User: The target is an oxidoreductase FAD/NAD(P)-binding domain-containing protein.

Target sequence: MWAEGPYGALTAQRRSRGKVLLVAGGVGITPMRALFETLPGASGDITLLYRANTTQDLALWGELAKIAEERGARLMYAVNSPDGERPDISAESLQRKIPDVDRHDVFMCGPPGFAQSVYEALRGAGVPARRIHHESFEM

Starting nanobody, numbered sequentially: QLQLVESGGGLVQAGGSLRLSCTASGSIYDAGWFRQGPGKEREFVAYINWNGGSTYYADSVKGRFTISRDNAKNTLYLQMNSLKSEDTAVYYCAALDDSGEAGMFVWGKGTRVTVSS

Computed backbone of the complex, before any changes:
């Protein structure tokens, strides 16, 4: 049952704090890019973490970077390592790179394995489960 | 925080060449060049991965521009040949600041390139 469309659950109305972390992988980047560009927020309020394939969408890389610069938002890329398929994201990395990460509302959209890995890192970084929102999109 | 400083911009005649450099305050991972022409949006120019094994170019510069890097010097280069008036822009170096986990994307200050006819 998907009558409301792919972005309904990701609206600003589910945001309980001023700071937002958007997490995207695979086709989940499409809705997350839209939010990254349009969500209300002051400089430093919005962070996008994108699991990107380094070979697939370099034009999008430039677009995301431009949005980040214009809005004072953070853009983080998790890229495949030369070693292959291990998770690239730890709780310590999130804490180091995102000030007050535990005070963010998190919206995630991406493949289940990636989403679970980031979820675990966020919990380890102190983000309460109630602040982490998973979205699934079906056509 | 990682800092990136571009240099090598200037005025050049169409058909000429110019080499841009970007020096980083520390180690850089995947990196690239972007540009913003007068009245235009910032656009991708070239990308290079952390060890130089993969590069990619915008169609508008393919065959004319070459990205390279010297990791011992924390420096990224853009060799620009056969320059056209359309290449007039501020050129920005950009890089990720971490090698094994999510990296923060950092811009340089930009260097102006003007191609005169």

Reply: The structures and binding effects are all predictions, not measurements, and may be mistaken.

User: What does Tyr56→Asn + Met104→Val do to the binder? Tyr56 touches target Thr55 and Leu58, and Met104 touches target Arg74 and Met76.

Reply: Predicted binding is essentially unchanged, so the starting design remains the parent. Asn56 retains only target Leu58, Val104 meets target Lys97 instead, and binder Tyr47 picks up target Thr54. Gains and losses may cancel.

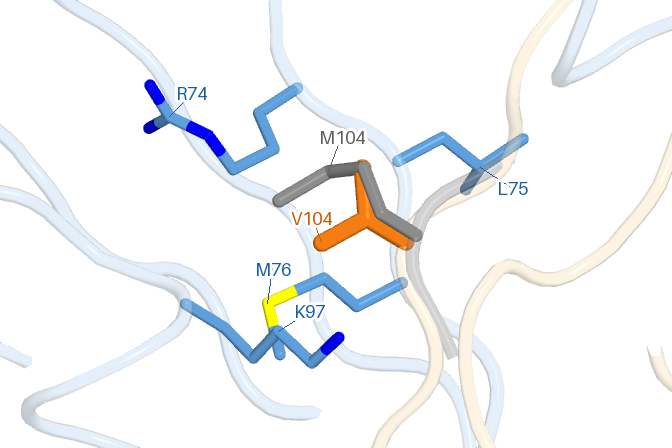
Met104→Val near target Arg74, Met76 and Lys97, with the old side chain gray, the new one orange and target residues blue. Each close-up shows one of several predicted models, with close polar atoms joined by dashes; the discussion ignores those that don't recur across predictions.

User: What about Leu96→Arg + Gly103→Ala? Both touch target Tyr77, Leu96 by packing and Gly103 through a hydrogen bond between backbones.

Reply: The modelled interface deteriorates sharply, and the parent stays. No reliable pose emerges. A charge beside the aromatic ring or crowding at the backbone pairing could be responsible.

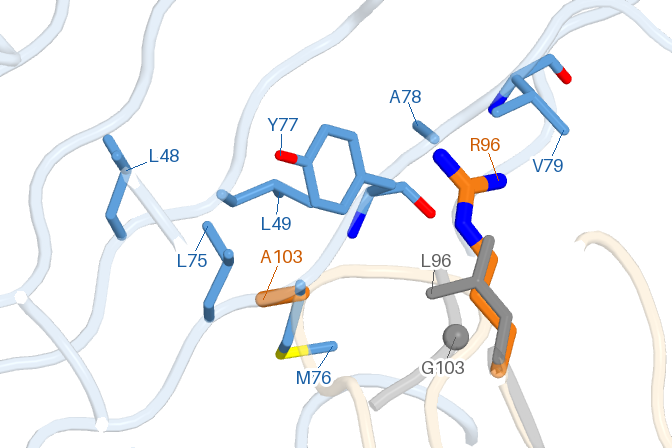
Leu96→Arg + Gly103→Ala laid onto the parent's pose, near target Met76, Tyr77 and Val79.

User: And Ser99→Gly + Phe105→Leu? Ser99 has no steady contact, while Phe105 lies against target Trp61, Ala65, Leu75 and Tyr77.

Reply: This design is predicted to bind better and becomes the parent. Leu105 keeps target Trp61, Tyr77 and a backbone hydrogen bond to Leu75. Target Val79 now meets binder Leu96 and grazes Gly99. Glycine's flexibility or leucine's smaller size may help the loop settle.

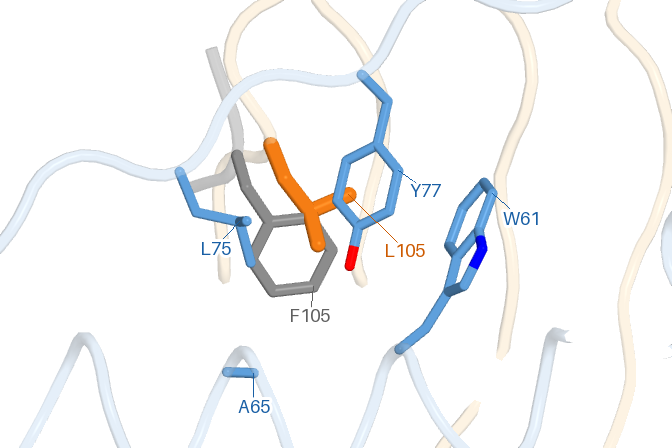
Phe105→Leu among target Trp61, Ala65, Leu75 and Tyr77.

User: How does Gly99→Asp + Leu105→Lys fare? Gly99 grazes target Val79, and Leu105 rests against target Trp61 and Tyr77.

Reply: It is predicted to bind far worse and is dropped. Its placement is uncertain, but burying lysine's charge in an aromatic patch is plausibly costly.

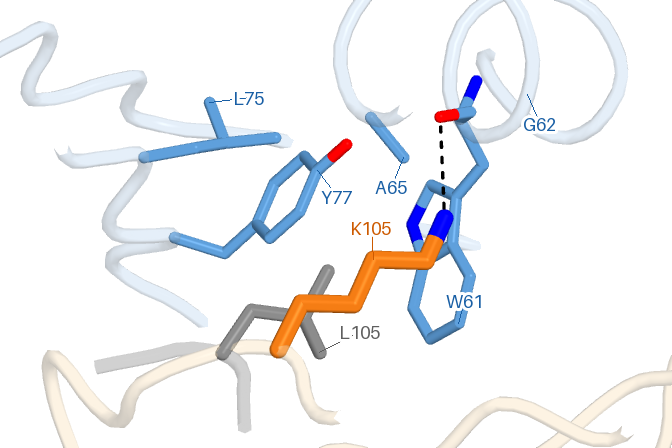
Leu105→Lys near target Trp61, Leu75 and Tyr77.

User: What of Tyr56→Phe + Asp98→Pro? Tyr56 touches target Thr55 and Leu58, and Asp98 forms salt bridges with target Arg96 and Lys97.

Reply: The modelled interface deteriorates badly, leaving the parent in place. Without a dependable pose the cause is a guess: proline removes a charge and constrains the loop, though tyrosine's lost hydroxyl could also matter.

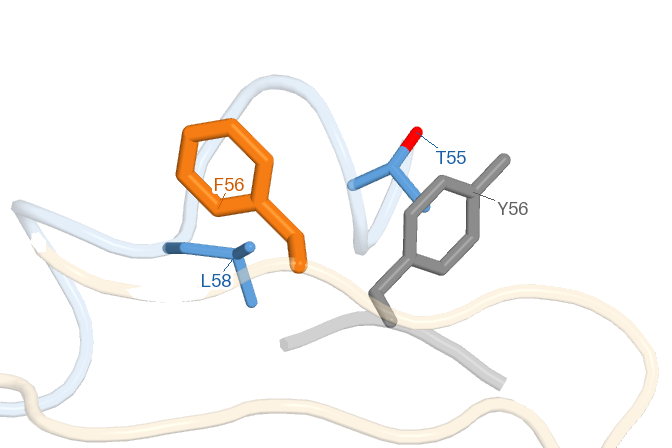
Tyr56→Phe beside target Thr55 and Leu58.

User: And Trp50→Tyr + Gly100→Ile + Ala102→Phe? Trp50 touches target Pro82, while the backbones of Gly100 and Ala102 hydrogen-bond to target Asp88 and Lys97, respectively.

Reply: The modelled interface improves, and all three swaps carry forward. Phe102 keeps the backbone bond and nestles among target Leu49, Met76, Ala78, Ile89, Ser93, Leu94 and Lys97. Tyr50 has no steady partner, and Ile100 only brushes target Pro87. Filling that largely hydrophobic pocket is the likeliest gain, though no design isolates it.

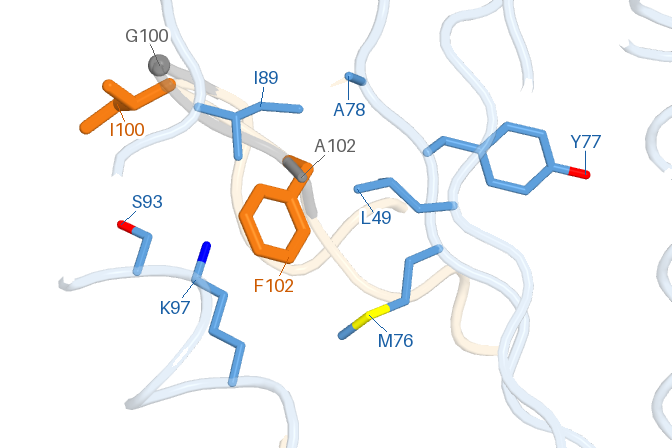
Gly100→Ile + Ala102→Phe near target Leu49, Met76, Ile89 and Lys97.

User: What happens with Asn49→Arg + Tyr50→Trp? Neither old residue holds a steady target contact.

Reply: Predicted to bind better, this becomes the parent. Arg49 reaches target Thr54 and Pro82 and hydrogen-bonds to the backbone of Asn80, while binder Tyr47 regains target Trp61. The restored Trp50 has no steady contact, so arginine's reach may be what helps, although the swaps come together.

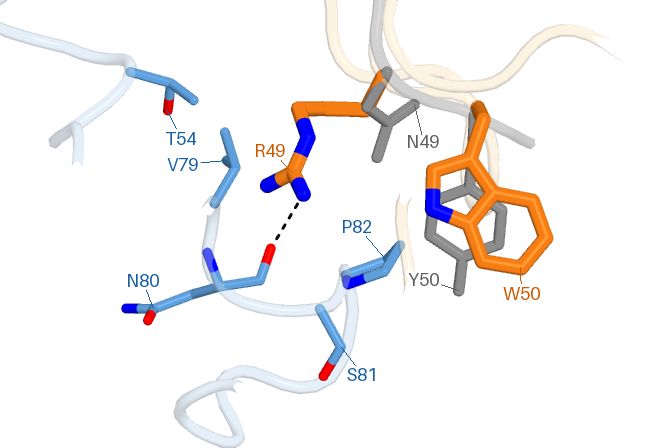
Asn49→Arg + Tyr50→Trp near target Thr54, Asn80 and Pro82.

User: How about Tyr56→His + Leu96→Gly? Tyr56 touches target Thr55, and Leu96 touches target Tyr77.

Reply: The design is predicted to bind worse and is set aside. His56 only skims target Thr55 and Leu58, and Gly96 loses contact. Thinner packing at either site could explain it.

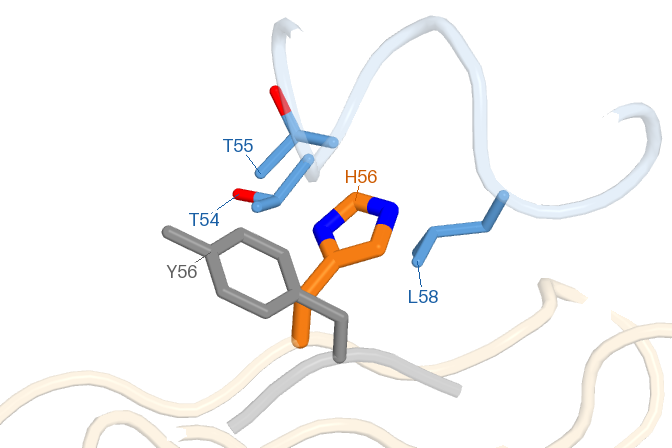
Tyr56→His beside target Thr54, Thr55 and Leu58.

User: And Leu96→Tyr + Glu101→Tyr + Phe102→Leu? Leu96 meets target Tyr77, Glu101 hydrogen-bonds to target Ser90 and Ser93, and Phe102 fills the pocket.

Reply: Here the modelled interface deteriorates greatly, so the parent stands. Tyr96 adds target Trp61, but Tyr101 trades the serine bonds for packing against target Pro87 and Asp88. Leu102 loses target Ile89, Leu94 and the Lys97 hydrogen bond. The new packing probably cannot offset these losses.

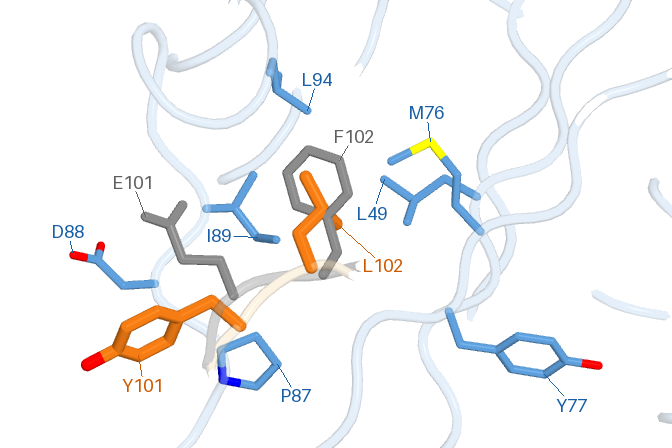
Glu101→Tyr + Phe102→Leu near target Met76, Pro87, Asp88 and Ile89.

User: What does Phe102→Glu + Gly103→Phe do? Phe102 occupies the pocket, and Gly103 pairs with the backbone of target Tyr77.

Reply: It is predicted to bind much worse, yields no trustworthy pose and is discarded. A carboxylate likely suits the greasy pocket poorly, and a ring replacing glycine may obstruct the pairing.

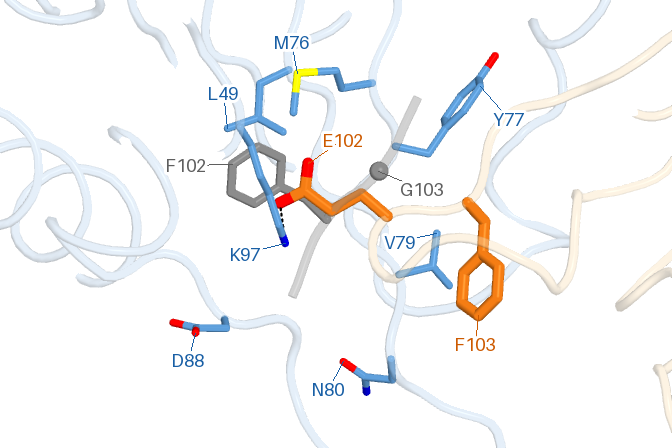
Phe102→Glu + Gly103→Phe near target Leu49, Met76 and Tyr77.

User: What about Arg49→Lys + Leu96→Ala? Arg49 contacts target Thr54, Asn80 and Pro82, and Leu96 contacts target Tyr77.

Reply: The parent stays, as the modelled interface deteriorates steeply. Lys49 shifts to target Ser81 and a salt bridge with Asp83, while Ala96 makes no steady contact. Keeping the charge may not replace arginine's hydrogen bonding, but the lost leucine could matter as much.

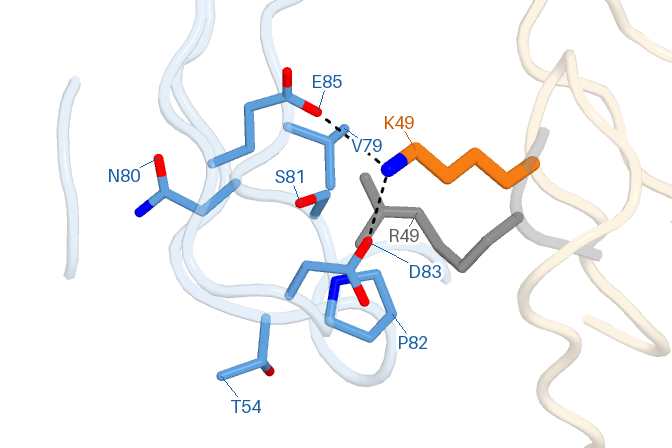
Arg49→Lys near target Asn80, Ser81, Pro82 and Asp83.

User: And Tyr47→Arg + Glu101→Trp? Tyr47 covers target Thr54, Leu58 and Trp61, and Glu101 bonds to target Ser90 and Ser93.

Reply: This one is predicted to bind far worse and is not kept. The pose shifts: Arg47 retains only target Trp61, and Trp101 meets target Ser81 and Pro87 and pairs with Val79's backbone. Binder Arg49 loses its bond to target Asn80, and Leu105 leaves target Tyr77, suggesting the disruption spreads.

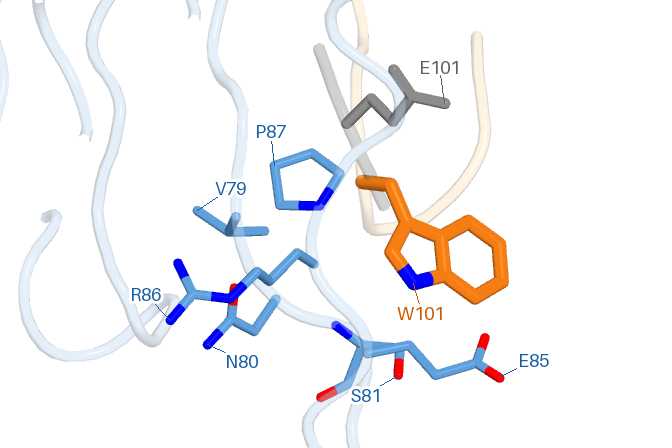
Glu101→Trp near target Val79, Ser81 and Pro87, with the parent laid onto the new pose.

User: How does Phe102→Leu + Leu105→Ala fare? Phe102 sits in the pocket, and Leu105 touches target Trp61 and Tyr77.

Reply: The modelled interface deteriorates severely, and the parent remains. Leu102 loses target Ala78, Ser93 and Leu94, while Ala105 gains target Leu75 but gives up Trp61. Both sites are probably underfilled.

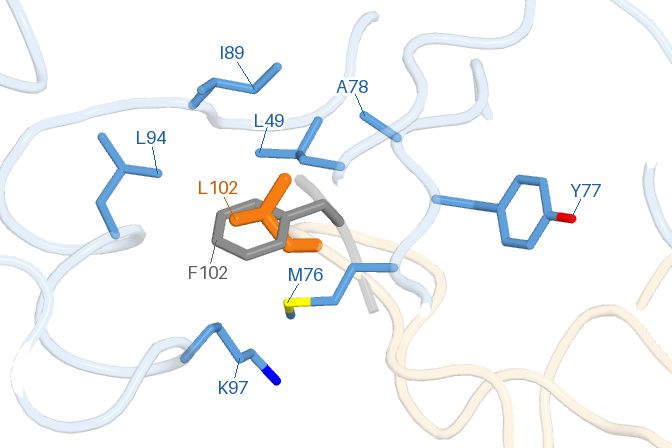
Phe102→Leu among target Leu49, Met76, Ile89 and Leu94.

User: What of Phe102→Tyr + Leu105→Val, starting from those same contacts?

Reply: It is predicted to bind worse, so neither swap carries forward. Tyr102 keeps most pocket contacts and adds hydrogen bonds to target Ser93 and Leu94, while Val105 touches target Trp61, Leu75 and Tyr77. These contacts do not explain the decline, though burying a hydroxyl may carry a cost.

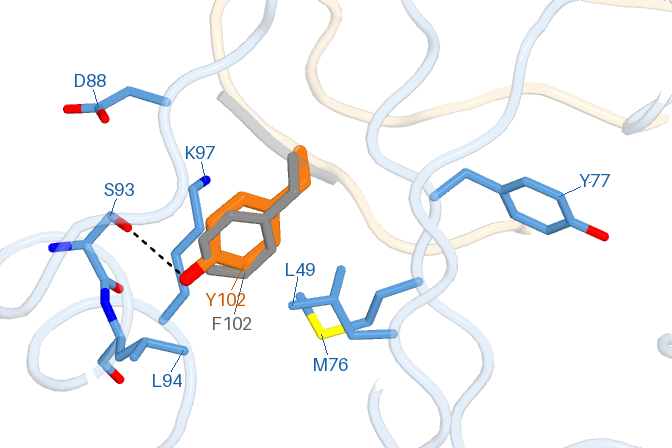
Phe102→Tyr near target Met76, Ser93, Leu94 and Lys97.

User: And Trp50→Gly + Gly103→Leu? Trp50 has no steady contact, and Gly103 pairs with target Tyr77.

Reply: The parent holds, because this design is predicted to bind much worse. Gly50 has no steady partner and Leu103 keeps the backbone bond, so the cause is unclear. Binder Asp98 loses its salt bridge to target Lys97, perhaps reflecting loop strain.

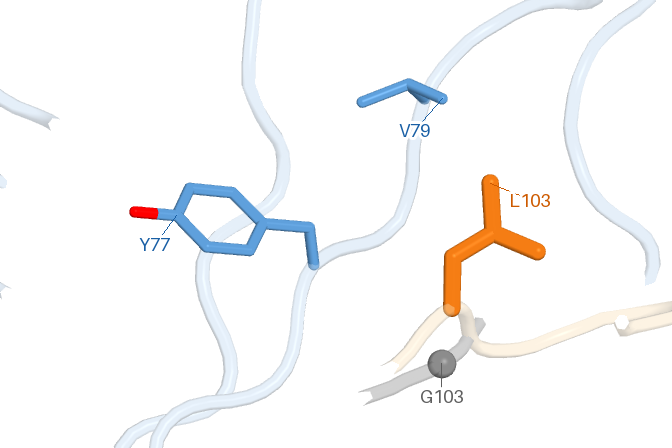
Gly103→Leu beside target Tyr77 and Val79.

User: What happens with Gly103→Leu + Met104→Tyr? Gly103 bonds to target Tyr77, and Met104 touches target Arg74.

Reply: The modelled interface deteriorates drastically, with no reliable pose, and the parent is kept. Every design replacing Gly103 fares poorly, suggesting a need for glycine's size or flexibility, although each carries another swap.

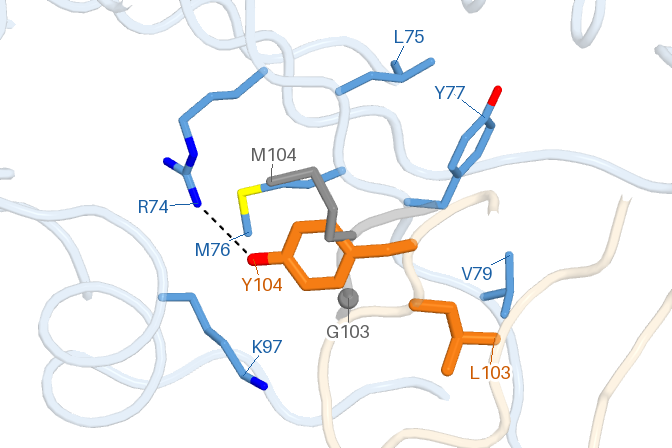
Gly103→Leu + Met104→Tyr near target Arg74, Met76 and Tyr77.

User: Which design ranks highest?

Reply: The one carrying Asn49→Arg + Ser99→Gly + Gly100→Ile + Ala102→Phe + Phe105→Leu. It is predicted to bind far better than the start, with a confidently modelled interface.

Its sequence: QLQLVESGGGLVQAGGSLRLSCTASGSIYDAGWFRQGPGKEREFVAYIRWNGGSTYYADSVKGRFTISRDNAKNTLYLQMNSLKSEDTAVYYCAALDDGIEFGMLVWGKGTRVTVSS

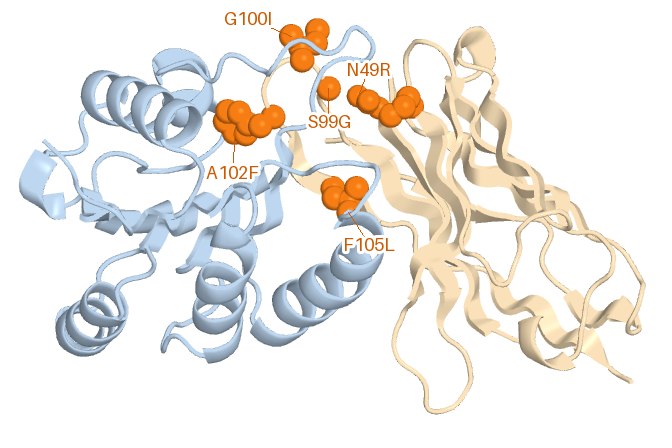
The whole complex, with the target pale blue, the binder pale orange and side chains differing from the start as orange spheres.

User: What does this target want from a binder?

Reply: With the caveat that swaps always come in groups, the predictions favor a hydrophobic center on the binder: phenylalanine at 102 for the pocket around target Leu49, Met76 and Ile89, glycine at 103 for backbone pairing with target Tyr77, and leucines at 96 and 105 for the target's Tyr77 and Trp61 patch.

Around it, they favor Tyr47 against target Leu58, Arg49 reaching target Asn80, and Glu101 bonding to target Ser90 and Ser93. Binder Glu41, Arg42 and Asp98 supply opposite charges for target Lys66, Glu69 and Lys97, respectively. The predictions disfavor charges in the hydrophobic center, anything larger than glycine at 103, and shrinking the favored side chains at 96, 102 or 105.